Side-chain changes in a minibinder against a Hymenobacter CBM-cenC domain-containing protein

A phenylalanine on a loop, near a tyrosine and a tryptophan carried on a strand, marked the binding site on the target, a CBM-cenC domain-containing protein from Hymenobacter. The binder was a helical minibinder of 92 residues. None of the designs was made or assayed, and all structures and effects on binding were computed.

Target sequence: MRFSTACRLLCFPAFGLLSACGGPGPTAPDAAVLMDNDFEHSAGWGGVAQPSLTTAKAHGGRVAVLASPEVPFSYTFARTLEELSPGKVPQQLELTGWVLRTAAGSTARLVVQVDASPTDETRVFYTALPVAEAVPKFGEWTAVKLPFTLPATAAGANRLKVYLWNDAGTSPTYLDDVALRRVGP

Starting binder sequence: NEEEYRRRKAEVERLQAIILKLSPEEVERQLQEAKREFQKVDAEYKEIQKEVAGLSPEARHDKLQKIADKLLDAYVIYLMYQERYEEIKRQQ

Backbone model:
Amino acid sequence: MRFSTACRLLCFPAFGLLSACGGPGPTAPDAAVLMDNDFEHSAGWGGVAQPSLTTAKAHGGRVAVLASPEVPFSYTFARTLEELSPGKVPQQLELTGWVLRTAAGSTARLVVQVDASPTDETRVFYTALPVAEAVPKFGEWTAVKLPFTLPATAAGANRLKVYLWNDAGTSPTYLDDVALRRVGP
Amino acid sequence: NEEEYRRRKAEVERLQAIILKLSPEEVERQLQEAKREFQKVDAEYKEIQKEVAGLSPEARHDKLQKIADKLLDAYVIYLMYQERYEEIKRQQ
């Protein structure tokens, strides 16, 4: 029983505090959490295959995503609404994440986009958070929130995407520890 | 998705294996060609960016996405040759 059995027993309430950093899987009774991505499972060969997946900066772990002049659109996390919320299309949602701006020219947008399906990019929904408006500081990871409401016509087959878009920025913007939550009943 | 990611990773690994077998002289030649192609596509991206500057953010996003895919492809190839070139120089 080496894997911190005593720690687990002693830290069940404190494990709740540790869970605030990343939510435990099967006991995540918070059905409101639909997606949680720390990018740590992403594979790469020195970063060149996926230059937006970087080890140069990270909030919680070793890997984050970036958008930059050279890589204007970051690696995209994508799931259908049915995959995110089986049997119930979500309507009111909140995206959270941690953003690092390196300079005033770090002007990426945090984008939530919904397409008709994985094979049909007809736009169902689009919203974005201009990170410069939400994060005035440089060199410091800052928590951001992007609440949004999907249209009533949203369907389980629709595919939700999350990514950074470097909107005319001259410096990189980093994103890590992204989560998507249902808000409300 | 995972399948697209796996396919992309396999393609990149195949290209790296080819690059690994090139002579140092050919790597340097290919690096310069890849750099020129990246710079060309980057200029095309910036030109389109200026053309669409007056549009809404969503419209700019949509008009830039296709050229951004091309830019990423060119950048990845450039980075692969740059990494190999530097590796060769460290061994000399």

In the starting model, helix 3 of the binder supplied most of the interface. Its first turns met target Arg109, Arg123 and Asp167 and the aromatic group of Phe73, Tyr126, Tyr163 and Trp165. Its later turns crossed target loops bearing Pro72, Pro51 and Val48. Each mutant was built on the running best, initially this design, and compared with it.

The E58R change replaced a helix 3 glutamate that formed a salt bridge with target Arg123 and lay against target Tyr126. With this change, predicted binding went down sharply. The mutant could not be placed reliably on the target. Reversing the charge probably turned an attraction to Arg123 into a repulsion, and the glutamate was retained.

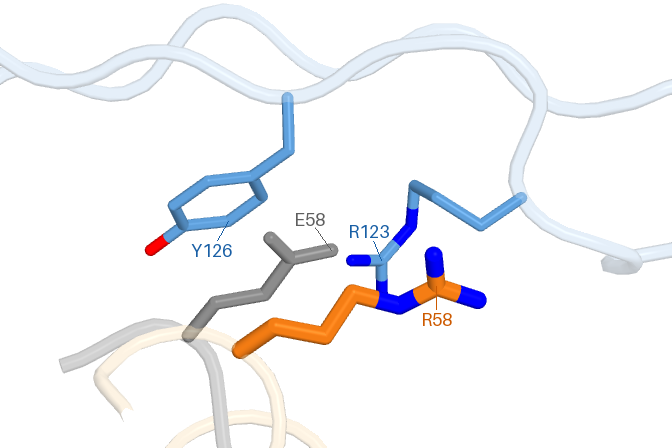
E58R overlaid on the earlier design's pose, with the old side chain in gray, the new one in orange and target Arg123 and Tyr126 in blue. The close-ups each come from a single predicted structure, whose polar contacts are dashed; the text follows the consensus of the predictions, so the two can differ.

L64I altered a helix 3 leucine that only grazed target Phe73 and Trp165. Given this change, the binder was predicted to bind far worse. No dependable binding mode emerged, and the leucine stayed. Its light contacts did not explain so large a loss, although isoleucine branches next to the backbone and generally suits a helix less well.

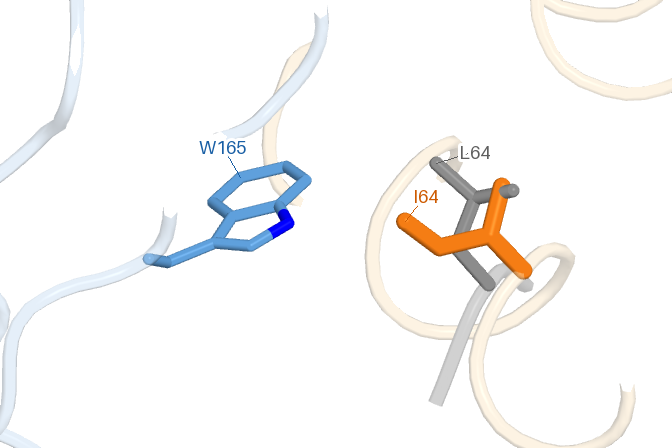
L64I beside target Trp165.

A68L enlarged a helix 3 alanine that rested against target Phe73. So edited, the binder was expected to bind much less strongly. Its position on the target became uncertain, and the change was dropped. The helix probably passed too close to the aromatic ring to leave room for leucine.

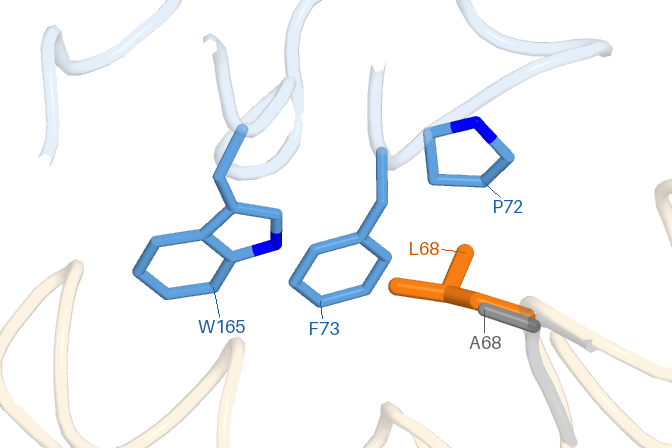
A68L overlaid on the earlier pose, with target Pro72, Phe73 and Trp165.

L71K exchanged a helix 3 leucine that contacted target Pro72. After this change, the complex was predicted to form more readily. Binder Lys71 kept the proline contact, reached target Glu70 and hydrogen-bonded to the backbone of target Pro69. Lysine appeared to suit this loop because its methylene groups could cover the proline while its amino group served a backbone carbonyl. This mutant became the running best.

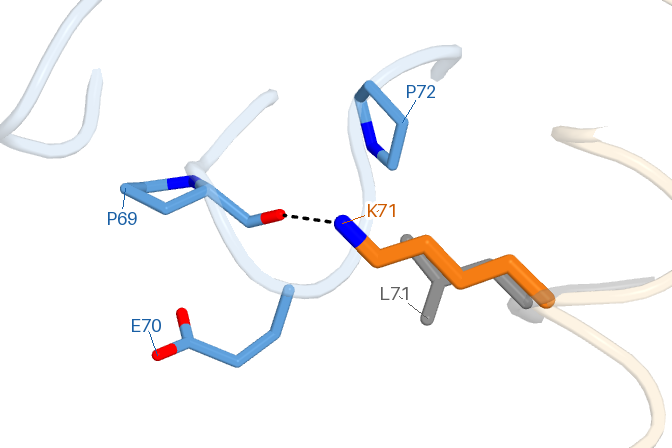
L71K with target Pro69, Glu70 and Pro72.

Y5Q and Q65K were made together. In the running best, Tyr5 of helix 1 touched target Trp45 and Gln50 and hydrogen-bonded to the Trp45 backbone, while Gln65 of helix 3 brushed target Phe73. Under the two changes, predicted binding was essentially unaffected. Binder Gln5 contacted target Trp45 and target Tyr75 and hydrogen-bonded to Gln50, and binder Lys65 settled against Phe73. Binder Glu2 and Arg8, however, lost touch with target Trp45 and Ala49, respectively. Gains and losses may have cancelled, and neither change was kept.

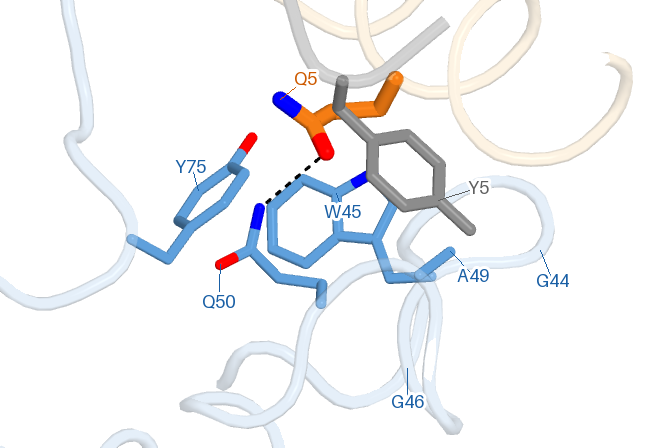
Y5Q with target residues including Trp45, Ala49, Gln50 and Tyr75.

E2W was paired with L64I. Glu2 of helix 1 lay against target Trp45, and binder Leu64 still skimmed target Phe73 and Trp165. When both changes were made, computed binding fell steeply. Binder Trp2 remained on Trp45, Ile64 met Trp165, and binder Ala68 gained a contact with target Pro72, none of which accounted for the fall. The earlier result cast suspicion on the isoleucine, but the effect of the tryptophan was not isolated. Both were discarded.

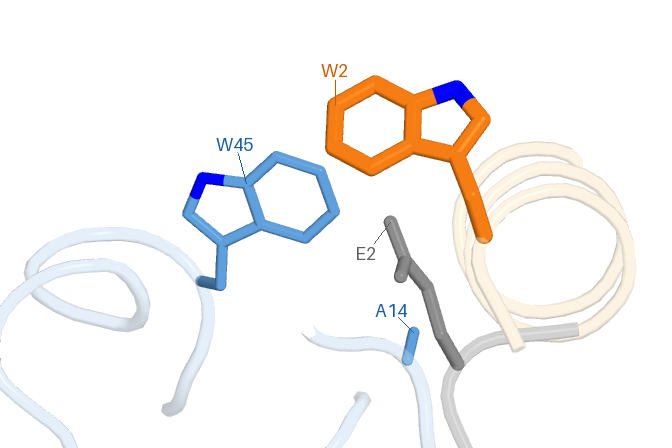
E2W with target Ala14 and Trp45, the old binder overlaid on the new pose.

R60A and L64F altered adjacent turns of helix 3. Binder Arg60 formed a salt bridge with target Asp167 and leaned on Trp165, though it lay near the like charge of target Arg109; binder Leu64 sat at the edge of the aromatic group. Given this pair, the binder was expected to bind far worse. The model found no trustworthy arrangement of the complex, and the pair was rejected. Loss of the salt bridge, crowding by the new ring, or both could have been responsible.

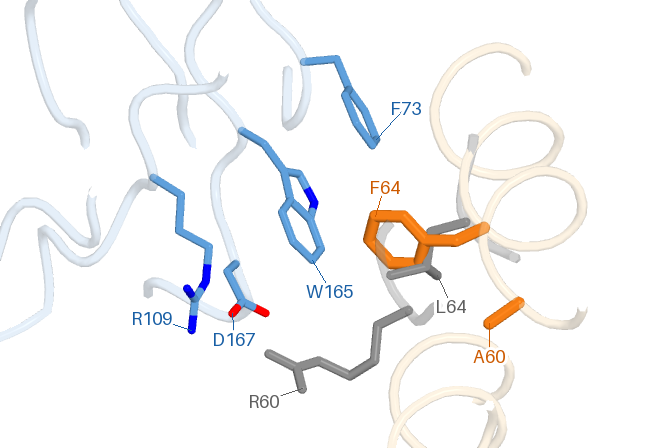
R60A and L64F overlaid on the earlier pose, with target Phe73, Arg109, Trp165 and Asp167.

P57D and M80T lay far apart on helix 3, where Pro57 contacted target Arg109 and Met80 contacted target Val48. Edited at both positions, the binder was predicted to bind more strongly. Asp57 stayed against Arg109 and added a salt bridge to it, whereas Thr80 scarcely reached Val48. Elsewhere, binder Val12 gained a contact with Val48, binder Gln65 met target Phe73 and hydrogen-bonded to Tyr163, and binder Arg8 left target Ala49. The new charge pair was a plausible source of the gain, particularly as aspartate is favorable at the start of a helix, but neither change was examined alone. Both joined L71K in the running best.

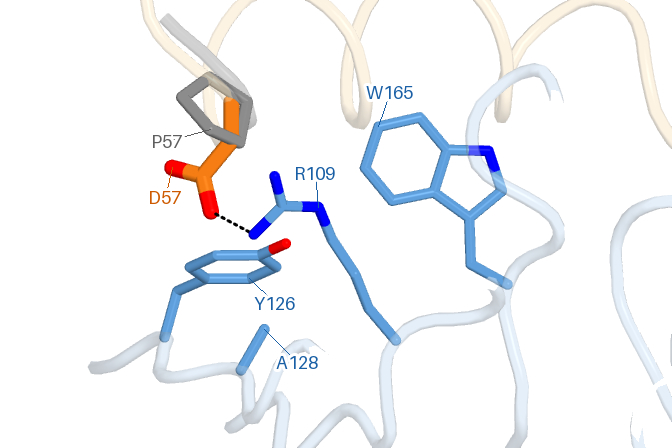
P57D with target Arg109, Tyr126, Ala128 and Trp165.

A68K put a long, charged side chain in place of the helix 3 alanine facing target Phe73. After this change, the complex was predicted to form far less readily. No reliable placement was obtained, and alanine was retained. Lysine and leucine differ greatly in polarity, so their shared outcome suggested a lack of space.

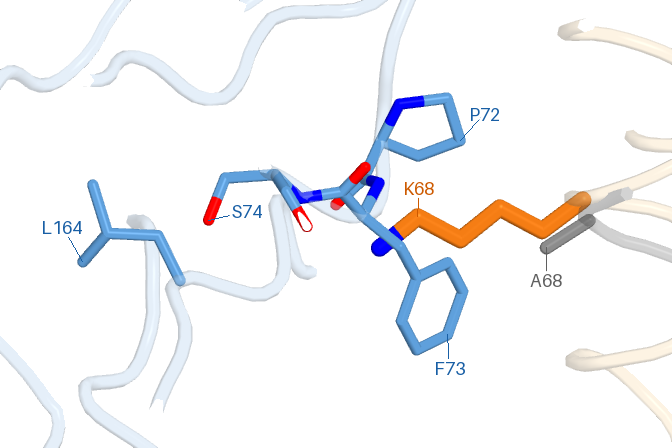
A68K overlaid on the earlier pose, with target Pro72, Phe73, Ser74 and Leu164.

F38M replaced a helix 2 phenylalanine that lay against target Glu70. Under this change, modelled binding was about the same. Met38 made no persistent contact with the target, and the contacts of binder Val12 with target Val48 and binder Lys71 with Glu70 lapsed. These interactions apparently contributed little. The running best kept its phenylalanine.

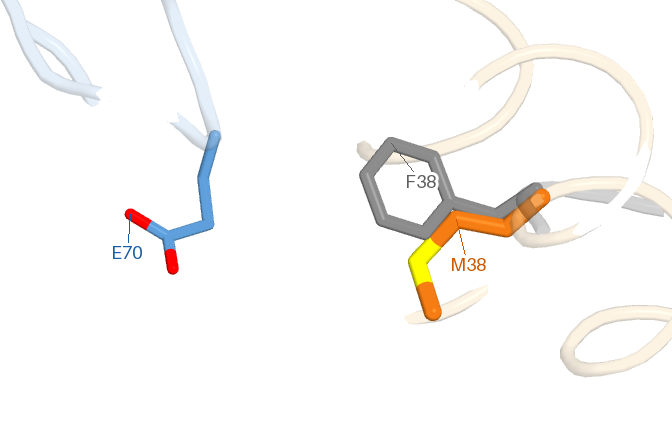
F38M beside target Glu70.

T80M and E83M placed methionines late in helix 3, where Thr80 lay just within reach of target Val48 and Glu83 rested on it. With both changes, predicted binding stayed roughly level. Both methionines contacted Val48, as did binder Val76, while binder Val12 lost that contact. More nonpolar coverage of this valine seemed to bring no net benefit, and the pair was not adopted. Restoring Met80 at no evident cost also hinted that Asp57 had driven the earlier gain, although E83M clouded the comparison.

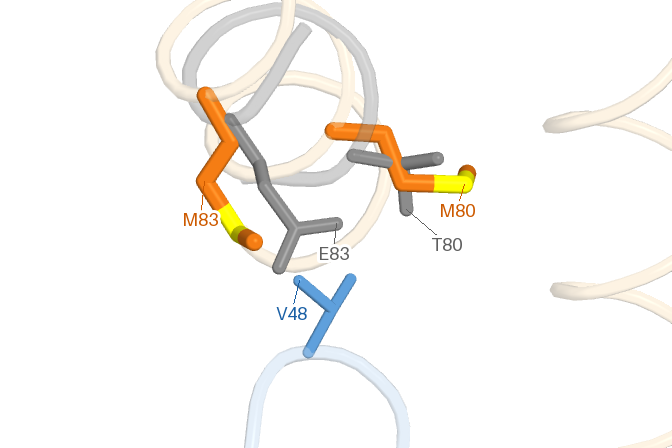
E83M and T80M around target Val48.

L79I changed a helix 3 leucine that touched target Val48 and Pro51. Given the isomer, the binder was expected to bind much as before. Ile79 held both contacts, although binder Val12 again slipped off Val48. This nonpolar loop surface appeared to accept either shape, and the running best was unchanged.

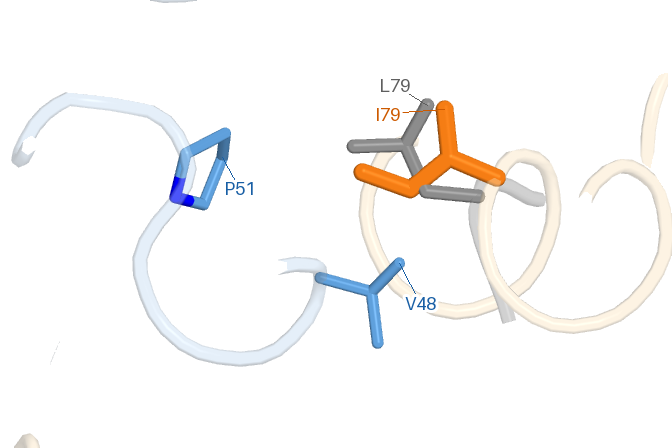
L79I with target Val48 and Pro51.

E2A was combined with H61F. Glu2 of helix 1 touched target Trp45, while His61 of helix 3 nestled among target Phe73, Tyr126, Tyr163 and Trp165 and hydrogen-bonded to Tyr163. So edited, the binder was predicted to bind less strongly. Ala2 still touched Trp45. Phe61 gained target Gln113 but lost Tyr126 and the hydrogen bond. Binder Glu58 now touched target Arg123 without a salt bridge, and binder Leu64 and Gln65 came away from Phe73. A new hydrogen bond from binder Gln49 to the target Asp167 backbone and a contact between binder Asp57 and Trp165 evidently did not compensate. The larger, nonpolar ring was the likelier cause, though this mutant could not separate the two changes, and neither was kept.

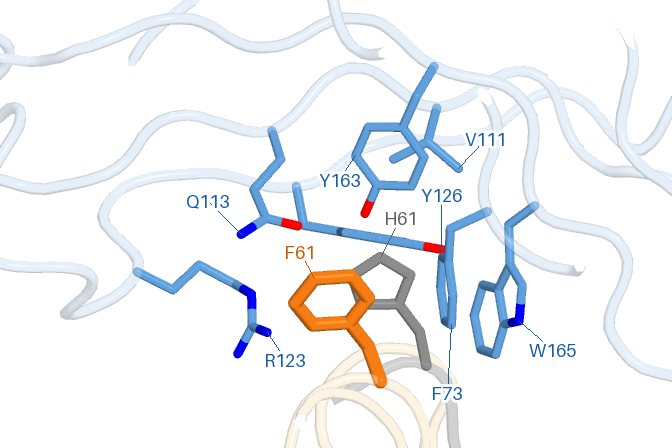
H61F among target residues including Phe73, Gln113, Arg123, Tyr126, Tyr163 and Trp165.

V76I lengthened a helix 3 valine that contacted target Ala49 in the running best. After this change, the complex was expected to form about as readily. Ile76 reached target Val48 and Pro51 as well as Ala49, again suggesting that extra contact with this loop earned little. Valine was retained.

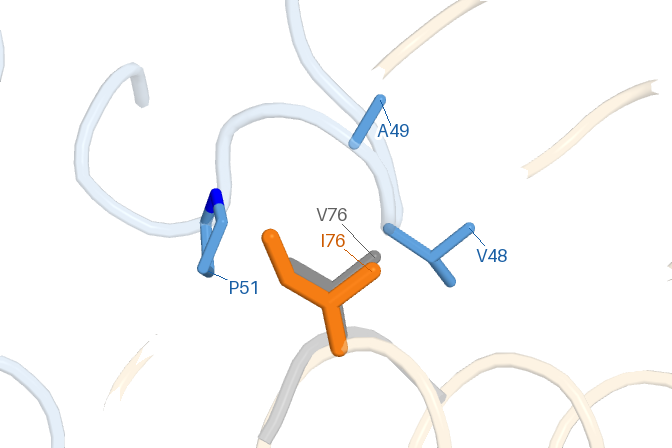
V76I with target Val48, Ala49 and Pro51.

L64I was then made alone in the running best, where this helix 3 leucine now rested on target Phe73. Under this change, predicted binding was worse. Ile64 touched both Phe73 and target Trp165, but the neighboring binder Gln65 lost its hydrogen bond to target Tyr163. Branching near the backbone may have disturbed the seating of the helix, an inference consistent with every mutant that carried Ile64. The change was not carried forward.

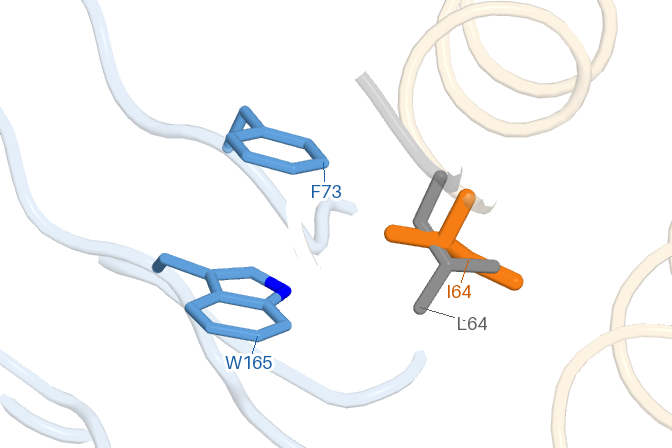
L64I with target Phe73 and Trp165.

R60L and A68G were made together in helix 3, where Arg60 paired with target Asp167 close to target Arg109, and Ala68 abutted target Phe73. Given both, the binder was predicted to bind far worse. Its location on the target could not be established, and the pair was set aside. Leucine could not form the salt bridge, while glycine removed a contacting methyl group and tends to loosen helices; either might have caused the loss.

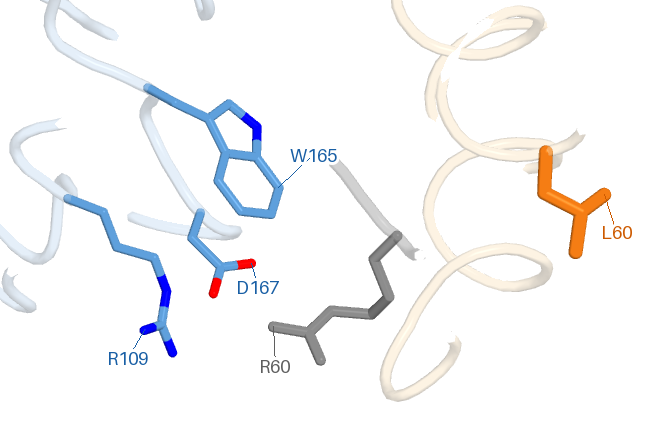
R60L overlaid on the earlier pose, with target Arg109, Trp165 and Asp167.

H61Y replaced the helix 3 histidine that sat within the target's aromatic group and hydrogen-bonded to Tyr163. With this change, predicted binding went down. Binder Tyr61 contacted target Phe73, Gln113, Tyr163 and Trp165 and hydrogen-bonded to Lys161, but gave up Tyr126 and the bond to Tyr163. Binder Gln49 gained hydrogen bonds to target Asp167, and binder Asp57 reached Trp165. However, the salt bridge from binder Glu58 to target Arg123 broke, and binder Gln65 lost its interactions with Phe73 and Tyr163. The resemblance to the phenylalanine mutant suggested that a larger ring displaced its neighbors whether or not it carried a hydroxyl group. Histidine was retained.

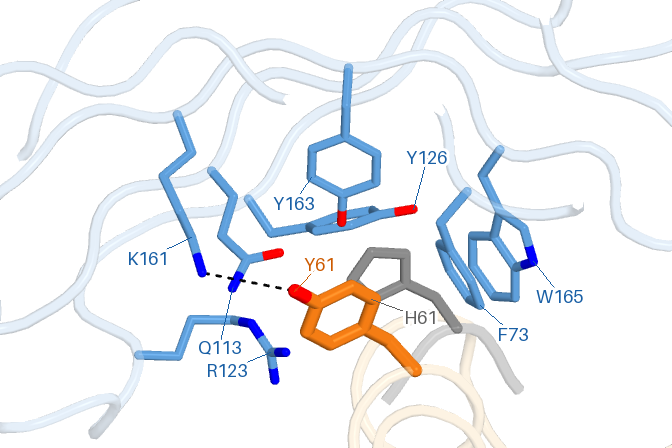
H61Y among target Phe73, Gln113, Arg123, Tyr126, Lys161, Tyr163 and Trp165.

The best design overall carried P57D, L71K and M80T. It was predicted to bind far better than the starting design, and its interface was modelled with confidence.

Final binder sequence: NEEEYRRRKAEVERLQAIILKLSPEEVERQLQEAKREFQKVDAEYKEIQKEVAGLSDEARHDKLQKIADKKLDAYVIYLTYQERYEEIKRQQ

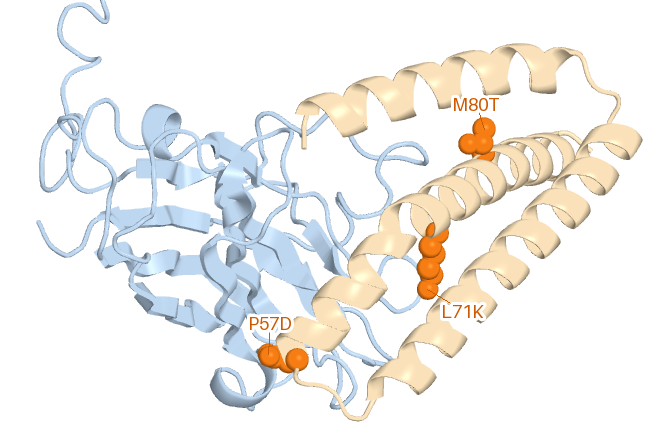
The final complex, with the target in pale blue, the binder in pale orange and the side chains that differ from the start as orange spheres.

Taken together, the predictions favored a helix that matched the target's charges and fitted closely against its aromatic group. They preferred acidic side chains at binder positions 57 and 58, opposite target Arg109 and Arg123, and arginine at 60, opposite target Asp167, although positions 57 and 60 were changed only alongside others. Against target Phe73 and its neighbors they favored a compact, hydrogen-bonding histidine at 61, leucine at 64 and a small alanine at 68. At 71 they favored lysine, which could both cover target Pro72 and bond to the loop backbone. Binder positions 5, 38, 65, 76, 79, 80 and 83 tolerated the changes tried, and more nonpolar contact around target Val48 brought no predicted gain. The features to avoid, by these predictions, were a positive charge at 58, a larger ring at 61, isoleucine at 64, a long side chain at 68 and, less certainly, removal of the arginine at 60.